Researcher: An arginine on a strand, flanked by a tyrosine and a tryptophan, marks this site on a KOW domain-containing protein from Muribaculaceae.

The target sequence is: MESTVQSLQWYAFRMSVRTPHEAQAIARREGFETYYALRKQLKDASYDTPTDEAFQDKPLLPSVIFVKCTEAFALKMQDSKKMWPYRMPGEKSLCPITQRDIDVFRTAVESGCRNLEVIDENLAMGDKVRVLDGIFKDQEGYIVKIRGDKRFVISIPGVVAIATIYIPKHLLAPIP

The starting minibinder is: MKVSKKKQKKIRKDALEKLYSYQKAGRKIPNFILDIVLQEFIENKLVETEEEQAYLIEVLNEGQQGDLEELLKKV

Predicted structure:
Amino acid sequence: MESTVQSLQWYAFRMSVRTPHEAQAIARREGFETYYALRKQLKDASYDTPTDEAFQDKPLLPSVIFVKCTEAFALKMQDSKKMWPYRMPGEKSLCPITQRDIDVFRTAVESGCRNLEVIDENLAMGDKVRVLDGIFKDQEGYIVKIRGDKRFVISIPGVVAIATIYIPKHLLAPIP
Amino acid sequence: MKVSKKKQKKIRKDALEKLYSYQKAGRKIPNFILDIVLQEFIENKLVETEEEQAYLIEVLNEGQQGDLEELLKKV
């Protein structure tokens, strides 16, 4: 039996000259959910007592928007040269993202972590862990040593890896 | 504002070296590396029109599977 319904999954899209607002509008006309990753950044390095007013939103991935859509929509956007979906590295297949992975990523980005850093996903990842408490409770990721500091790294394979905060060992549970 | 031809050549060379380092190491090129290259070309106006940017995106995607040096010469 042939199904006519395609599943919805998240995809990361490269935007050429389009703004996040324009890309969002294209997807929303089809009824699809969008996400554009914004992190907090101090407006001026001279702020001594940061408050909410001292921060501005800054794109973490300026040329990338996430859309929860069908594979057909993603290929249509590429064919019409409106947005280009991410492909698995070294492959022609698209790179679908689960709702769980996007939710983990959003939590990290929206956490207000000042030291968020996009990193090379090819770095040697340390132990895989689950966080037992705190802002990343129940999240899975890796402990990676970056410039002498061990940091909790959240990865969406084939898409993005971000380094977040130091998490004390007693709040980590190893995952085989 | 477009940068000098000498600087444009250096930007292309640096991009090729960065992308080539993955291929020489037998590693797949991460999407964020492709985005860094794309952003560098856009910010320095090596590609300006929607058509030029689309071409570069398609070259970067194909370069994960082909001769990257040959493809980037066309940009």
């Amino acid at each position: 039996m042939e199904s006519t319904v395609q599943s919805l999954q998240w995809y990361a899209f490269r935007m050429s000259v389009r703004t996040p607002h324009e890309a969002q509008a294209i997807a929303r006309r089809e009824g699809f959910e969008t996400y554009y990753a914004l992190r907090k950044q101090l407006k001026d390095a001279s702020y001594d007592t940061p408050t909410d007013e001292a921060f501005q939103d800054k794109p973490l991935l300026p040329s990338v928007i996430f859309v929860k859509c069908t594979e057909a929509f993603a290929l249509k956007m590429q064919d019409s040269k409106k947005m280009w979906p991410y492909r698995m590295p070294g492959e022609k297949s698209l790179c679908p993202i689960t709702q769980r992975d996007i939710d983990v990523f959003r939590t990290a980005v929206e956490s207000g972590c000042r030291n968020l850093e996009v990193i090379d996903e090819n770095l040697a990842m340390g132990d895989k862990v689950r966080v037992l408490d705190g802002i990343f409770k129940d999240q899975e990721g890796y402990i990676v040593k970056i410039r002498g500091d061990k940091r909790f790294v959240i990865s969406i394979p084939g898409v993005v890896a971000i380094a977040t905060i130091y998490i004390p060992k007693h709040l980590l549970a190893p995952i085989p | 504002m477009k940068v000098s031809k000498k600087k444009q050549k250096k930007i292309r060379k640096d991009a090729l070296e960065k992308l080539y380092s993955y291929q020489k190491a037998g590693r797949k090129i991460p999407n964020f590396i492709l985005d860094i290259v794309l952003q560098e070309f856009i910010e320095n106006k090596l590609v300006e029109t929607e058509e030029e940017q689309a071409y570069l995106i398609e070259v970067l995607n194909e370069g994960q599977q082909g001769d990257l040096e040959e493809l980037l010469k066309k940009v």

Modeller: All structures and outcomes here are computed, and no experiment confirms them. Each step alters the parent, the best binder so far. Replaced residues are the binder's, and the partners they touch are the target's.

Researcher: The first step is Glu48Phe, Ile57Trp and Gln64Thr. Glu48 grazes Val17, Ile57 rests on Ser16 and Trp84, and Gln64 hydrogen-bonds to Gly90's backbone. Does the variant retain less affinity?

Modeller: Yes, far less is predicted, so the parent stays. No reliable placement emerges; tryptophan may be too bulky at 57.

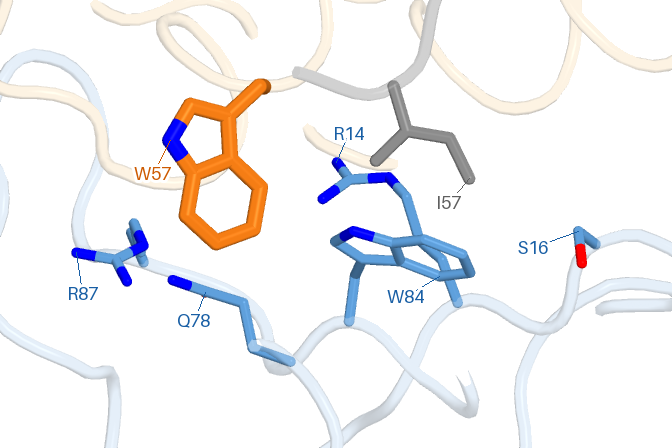
Ile57Trp near target Ser16 and Trp84, with the old side chain gray, the new orange and target residues blue. Each close-up shows one of several predicted models, with close polar atoms joined by dashes; some don't hold up in repeat predictions, and the text doesn't count them.

Researcher: How would Gln39Glu with Gln53Ala change engagement? Gln39, in helix 2, brushes Pro62 and Ser63; Gln53, in helix 3, touches Ser16 and hydrogen-bonds to Val17's backbone.

Modeller: Predicted engagement strengthens greatly, and both replacements carry forward. Glu39 forms a salt bridge with Arg18 and hydrogen-bonds to Ser63, while Ala53 still touches Ser16. Binder Ile42 and Glu43 also reach Arg18, as Glu50 lets go. Surrounding that positive charge with acids plausibly helps, though neither replacement is tested alone.

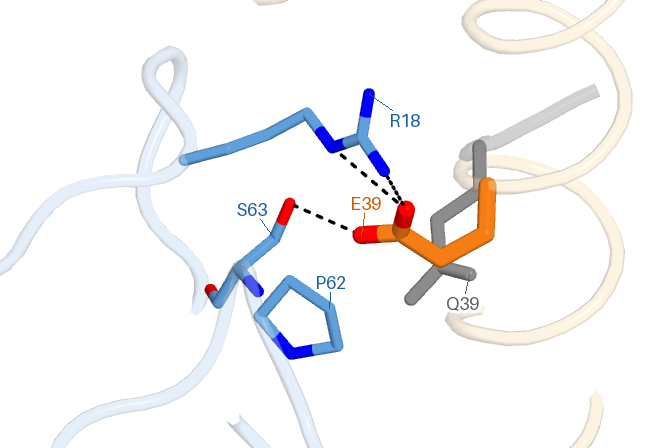
Gln39Glu with target Arg18, Pro62 and Ser63.

Researcher: Take Asp35Glu, Ile57Leu and Gln64Asp. Asp35 bridges to Arg14 and hydrogen-bonds to Tyr86, Ile57 contacts Arg14, Ser16 and Trp84, and Gln64 skims Pro89. True or false: this binds less well than the parent?

Modeller: True, much less well in prediction, with no dependable pose. Two replacements are conservative, so exact reach and shape may matter.

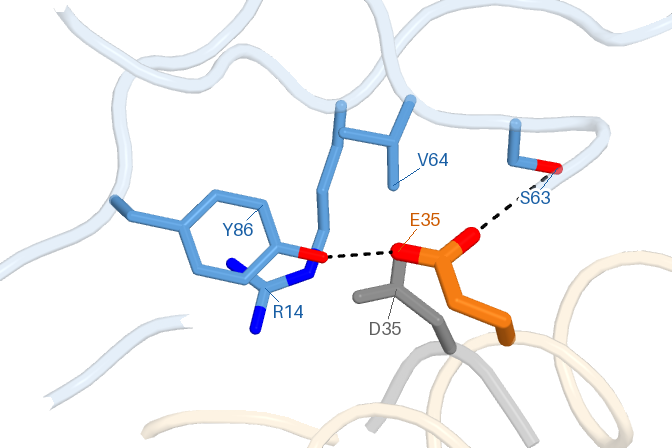
Asp35Glu with target Arg14 and Tyr86.

Researcher: Consider Phe32Met, Asp35Arg and Gln65Leu. Phe32 covers Val118, Ile119 and Asp120, Asp35 pairs with Arg14, and Gln65 hydrogen-bonds to Glu91's backbone. Is affinity lower?

Modeller: Yes, predicted affinity falls steeply, and the placement is uncertain. Arginine at 35 would probably repel Arg14.

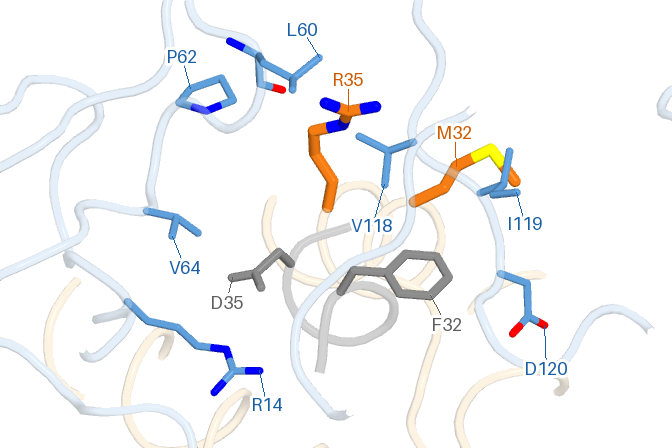
Phe32Met and Asp35Arg near target Val118 and Arg14.

Researcher: What do Phe32Asn, Ile57Tyr and Glu58Phe do to engagement? Phe32 lies against Val118, Ile57 and Glu58 both touch Trp84, and Glu58 bridges to Lys81.

Modeller: They weaken it greatly in the model, and the binder shifts. Asn32 only grazes Asp120 and Asn122, Tyr57 meets Gln78 and Trp84, and Phe58 has no steady partner. Losing both nonpolar packing and a charge pair likely contributes.

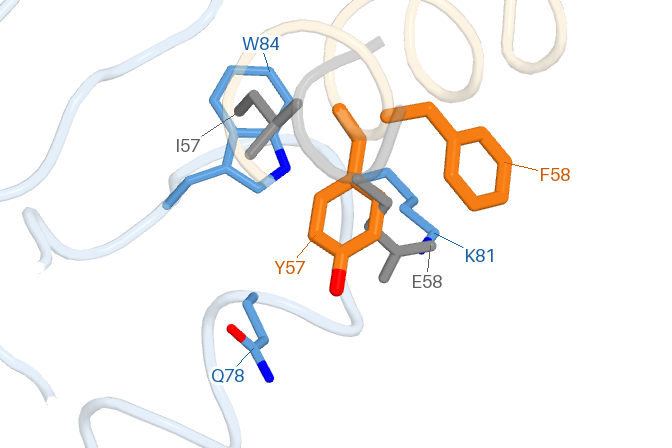
Ile57Tyr and Glu58Phe with target Gln78, Lys81 and Trp84.

Researcher: Now Phe32Ile and Glu50Tyr. Phe32 spans Val118 to Asp120; Glu50 hydrogen-bonds to Ser16 and sits near the target's like-charged Glu22. True or false: binding suffers?

Modeller: True, it is predicted to suffer badly. Tyr50 hydrogen-bonds to the backbone of Lys81 and Lys82, but Ile32 touches only Val118. Nonpolar character alone may not substitute for a broad ring.

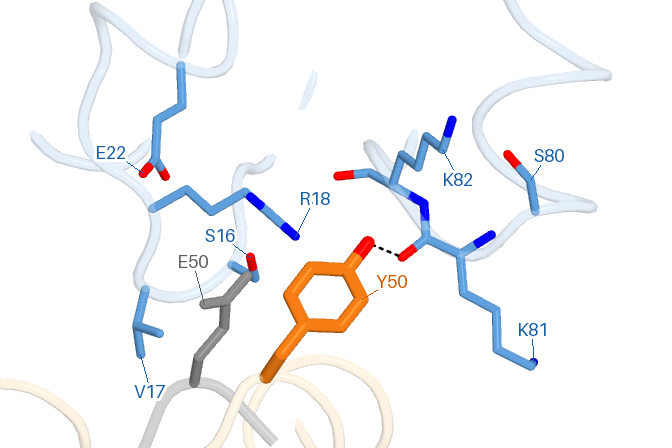
Glu50Tyr with target Ser16, Glu22, Lys81 and Lys82.

Researcher: With Leu34Ala and Glu58Asp, is less affinity retained? Leu34 leans on Arg14, and Glu58 engages Lys81 and Trp84.

Modeller: Yes, far less is expected. Ala34 scarcely reaches Arg14, and Asp58 keeps its salt bridge and hydrogen bond but no longer packs against Trp84. The shorter side chains probably leave gaps.

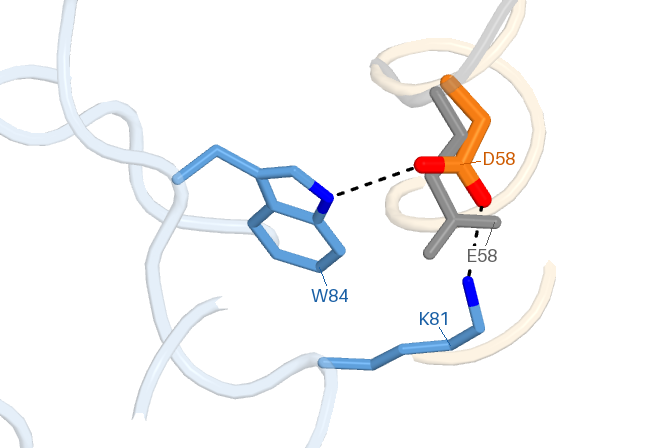
Glu58Asp with target Lys81 and Trp84.

Researcher: How do Leu38Val, Glu43Asn and Asn61Ser affect engagement? Leu38 brushes Met15 and Ser63, Glu43 bridges to Arg18, and Asn61 hydrogen-bonds to Arg14.

Modeller: Modelled engagement weakens sharply. Val38 just skims Arg14, and the other two lose steady contact. Binder Asn31 also loses its backbone bond to Arg14, and Glu39 and Ile42 release Arg18, suggesting a loosened grip on both arginines.

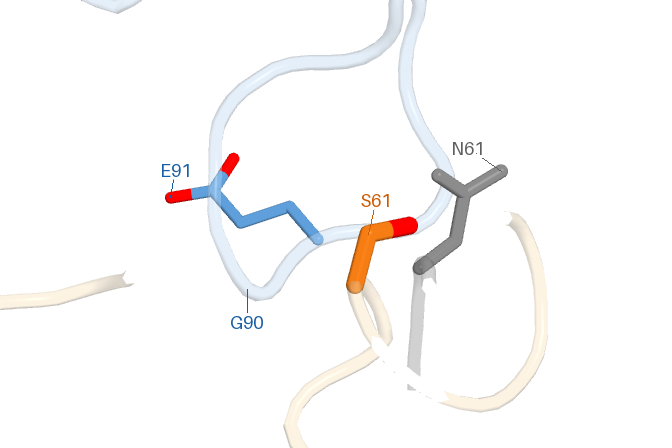
Asn61Ser near target Gly90 and Glu91.

Researcher: Next are Arg27Ile, Leu34Tyr and Asp35Glu. Arg27 grazes Asn122, while Leu34 and Asp35 hold Arg14. True or false: the parent binds better?

Modeller: True, by a wide predicted margin, and the variant finds no convincing pose. Asp35Glu recurs, hinting that an extra carbon misplaces the charge, though its companions could be responsible.

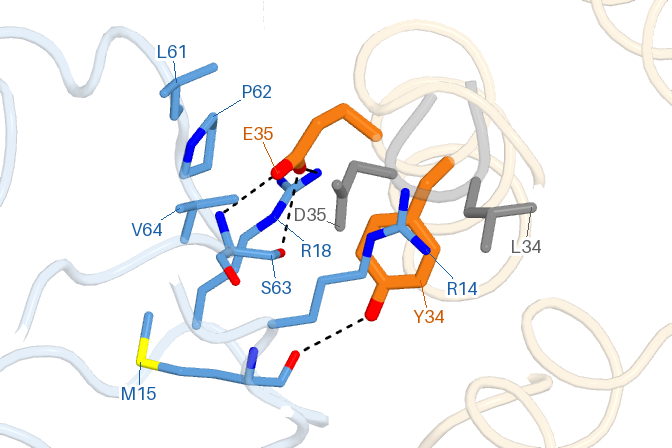
Asp35Glu and Leu34Tyr near target Arg14 and Val64.

Researcher: What about Tyr22Gln, Arg27Met and Asp67Asn? Tyr22, in helix 1, hydrogen-bonds to Asp120. Of the two loop residues, Arg27 grazes Asn122 and Asp67 has no steady partner. Is affinity reduced?

Modeller: No, predicted affinity rises, and this becomes the parent. Met27 settles against Asn122, while Gln22 and Asn67 make no lasting contact. Binder Pro30 gains Glu121, Leu38 gains Arg14, and Glu50 bridges to Lys82, although some hydrogen bonds disappear. Closer loop packing may explain it, but credit cannot be divided.

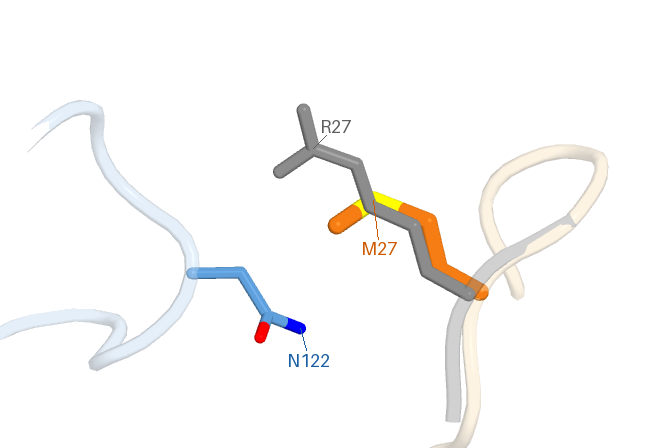
Arg27Met with target Asn122.

Researcher: How does engagement respond to Phe32Lys, Ile42Leu and Gln64Tyr? The old residues touch the Val118 stretch, Arg18 and Pro89, respectively.

Modeller: It weakens greatly in prediction. Leu42 spreads across Ser16 to Arg18, but Tyr64 has no steady partner and Lys32 loses Val118. Binder Asn31 trades its backbone bond with Arg14 for bonds to Glu121, which apparently cannot compensate.

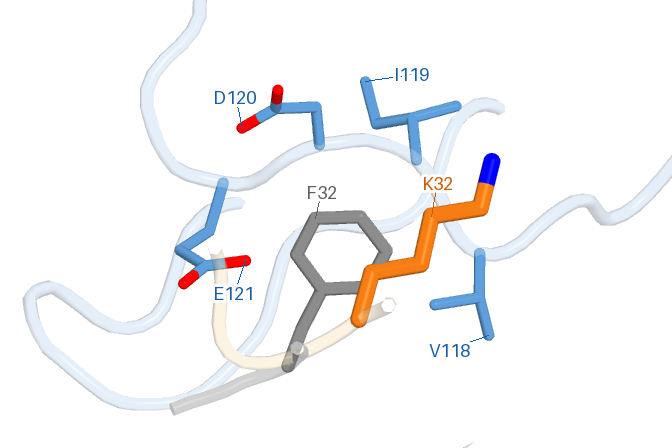
Phe32Lys with target Val118 through Glu121.

Researcher: Take Lys28Gln, Ala54Ile and Glu58Trp. Lys28 rests on Pro89, the others on Trp84, and Glu58 pairs with Lys81. True or false: binding declines?

Modeller: True, the computed decline is large. All three keep their packing partners, but the Lys81 bridge vanishes, along with binder Asn31's backbone bond to Arg14. Added bulk beside Trp84 may displace the binder.

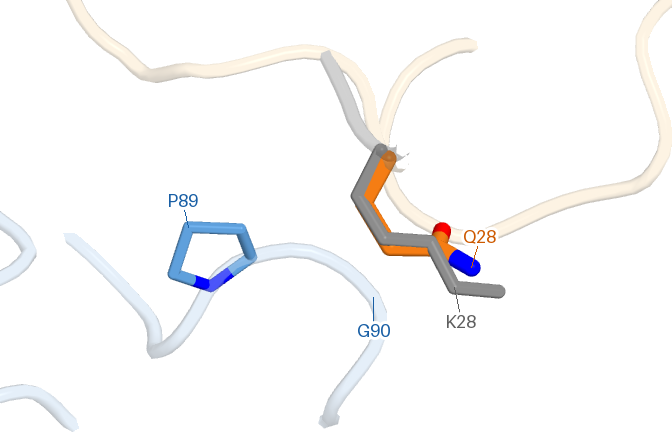
Lys28Gln with target Pro89 and Gly90.

Researcher: Does a variant with Pro30Val, Asp35Ser and Glu43Met hold less affinity? Pro30 touches Glu121, Asp35 pairs with Arg14, and Glu43 with Arg18.

Modeller: Yes, much less is predicted, with no trustworthy pose. Serine cannot supply aspartate's charge, and losing proline may loosen the loop.

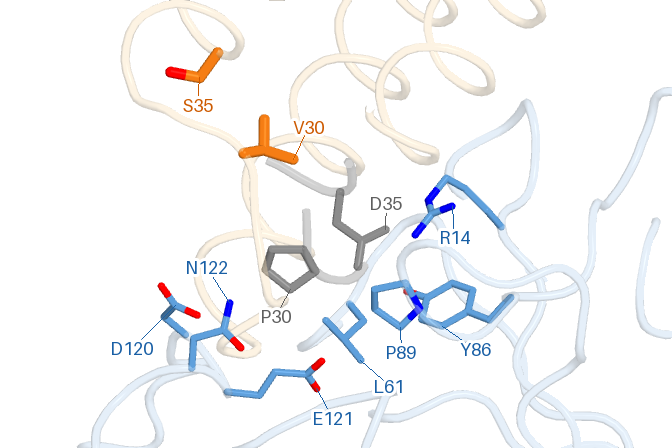
Pro30Val and Asp35Ser near target Glu121, Arg14 and Tyr86.

Researcher: How would Leu34Asn and Glu58Ala alter engagement? Leu34 lies along Arg14, and Glu58 contacts Lys81 and Trp84.

Modeller: They weaken modelled engagement. Asn34 hardly meets Arg14 and Ala58 loses its partners, though binder Asn61 regains a hydrogen bond to Arg14. Both positions again seem to need reach.

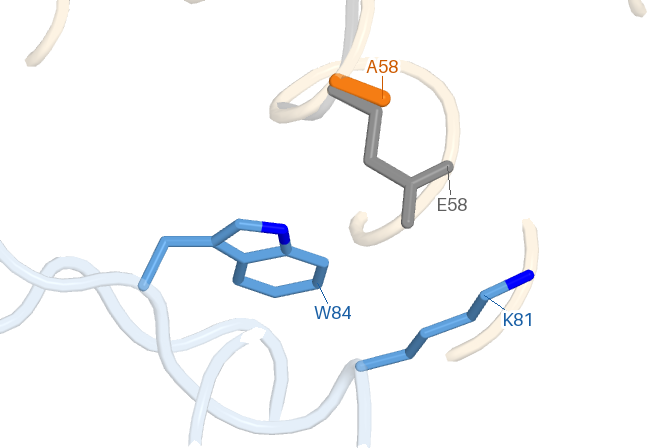
Glu58Ala with target Lys81 and Trp84.

Researcher: Consider Asp35Leu and Ile57Lys. Asp35 bonds to Arg14 and Tyr86; Ile57 sits against Arg14, Ser16 and Trp84. True or false: this falls short of the parent?

Modeller: True, far short in prediction, and no pose is credible. Arg14 would lose its acidic partner and gain a positive neighbour, a likely mismatch.

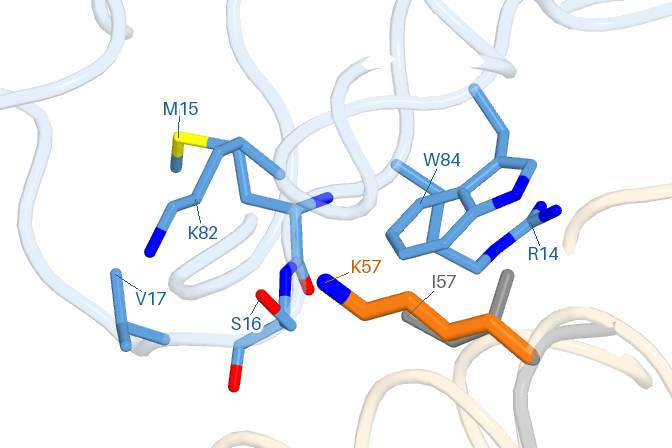
Ile57Lys near target Arg14, Ser16 and Trp84.

Researcher: Is affinity lower with Ala54Asp and Gln65Asn? Ala54 touches Trp84, and Gln65 hydrogen-bonds to the backbone of Met88 and Glu91.

Modeller: Yes, it is predicted to be lower. Asp54 stays on Trp84 and bonds to Ser16, while binder Glu50 loses Ser16 and Lys82. Asn65 bonds to Gly90 in place of Met88. The new acid may compete with Glu50.

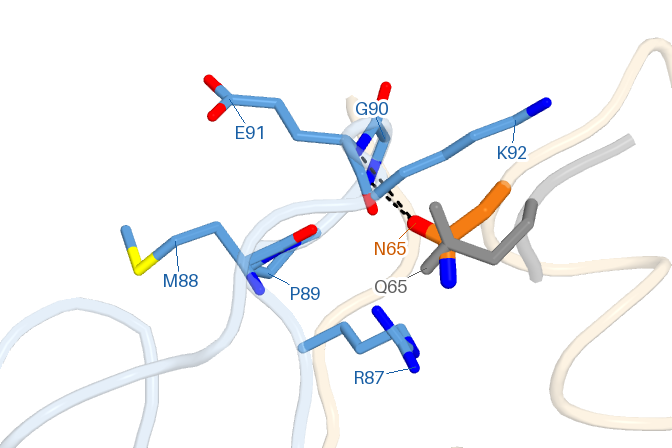
Gln65Asn with target Met88, Gly90 and Glu91.

Researcher: What happens to engagement with Lys24Met, Ile29Lys and Leu38Gly? Lys24 bridges to Asp120, Ile29 skims Pro89, and Leu38 presses on Arg14.

Modeller: Expected engagement weakens severely. Lys29 still skims Pro89, but Met24 and Gly38 lose their partners. Besides the missing charge pair, glycine probably leaves a hole and destabilizes helix 2.

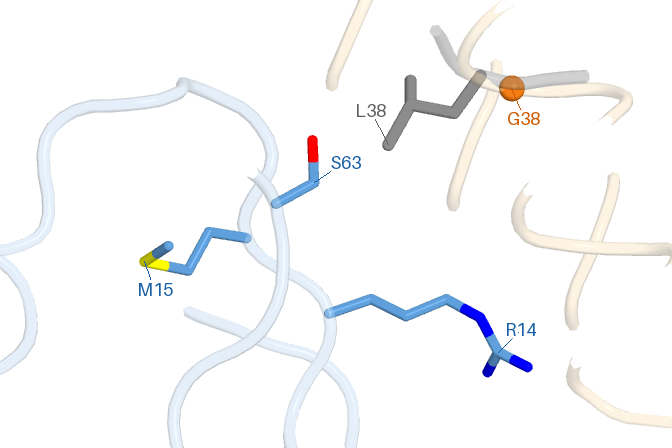
Leu38Gly with target Arg14, Met15 and Ser63.

Researcher: Take Glu43Ala and Glu50Asp. Glu43 bridges to Arg18; Glu50 contacts Ser16, Val17 and Lys82, near target Glu22. True or false: this binds less well?

Modeller: False, predicted binding is about the same, and the parent stays. Ala43 loses Arg18, and Asp50 keeps only Val17. Those bonds may be dispensable, or relief from Glu22's repulsion may offset their loss.

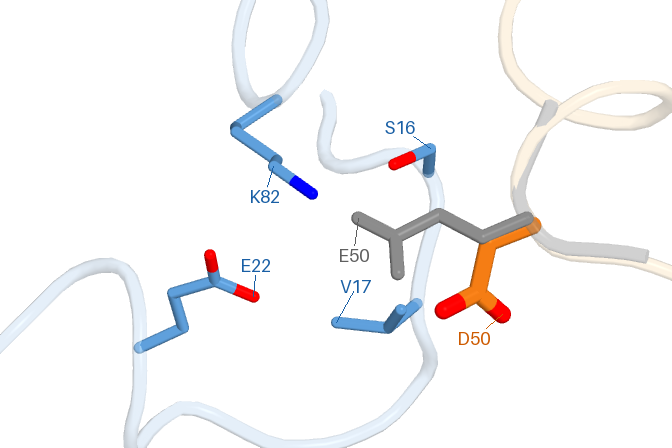
Glu50Asp with target Ser16, Val17, Glu22 and Lys82.

Researcher: Which design is best overall?

Modeller: The one carrying Tyr22Gln, Arg27Met, Gln39Glu, Gln53Ala and Asp67Asn, with a confidently modelled interface and far stronger predicted binding than the start.

Its sequence is: MKVSKKKQKKIRKDALEKLYSQQKAGMKIPNFILDIVLEEFIENKLVETEEEAAYLIEVLNEGQQGNLEELLKKV

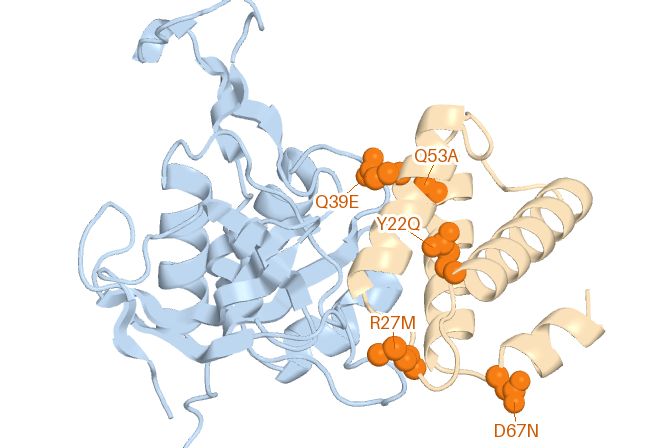
The final complex, target pale blue and binder pale orange, with side chains changed from the start as orange spheres.

Researcher: What does this target want from a binder?

Modeller: The predictions favor enclosing target Arg14, with binder Asp35 supplying a short acid, Asn31 a backbone hydrogen bond, and Leu34, Leu38 and Ile57 nonpolar packing. They favor Phe32's ring across target Val118 to Asp120, binder Glu39 facing Arg18, and, against target Trp84, a small Ala54 and a long acidic Glu58 that also reaches Lys81. Binder Glu43 and Glu50 look more negotiable.

They disfavor replacing Asp35 or Phe32, shrinking the leucines, crowding Trp84 and putting positive charge beside Arg14. Because replacements always come in groups, each single-position preference remains an inference.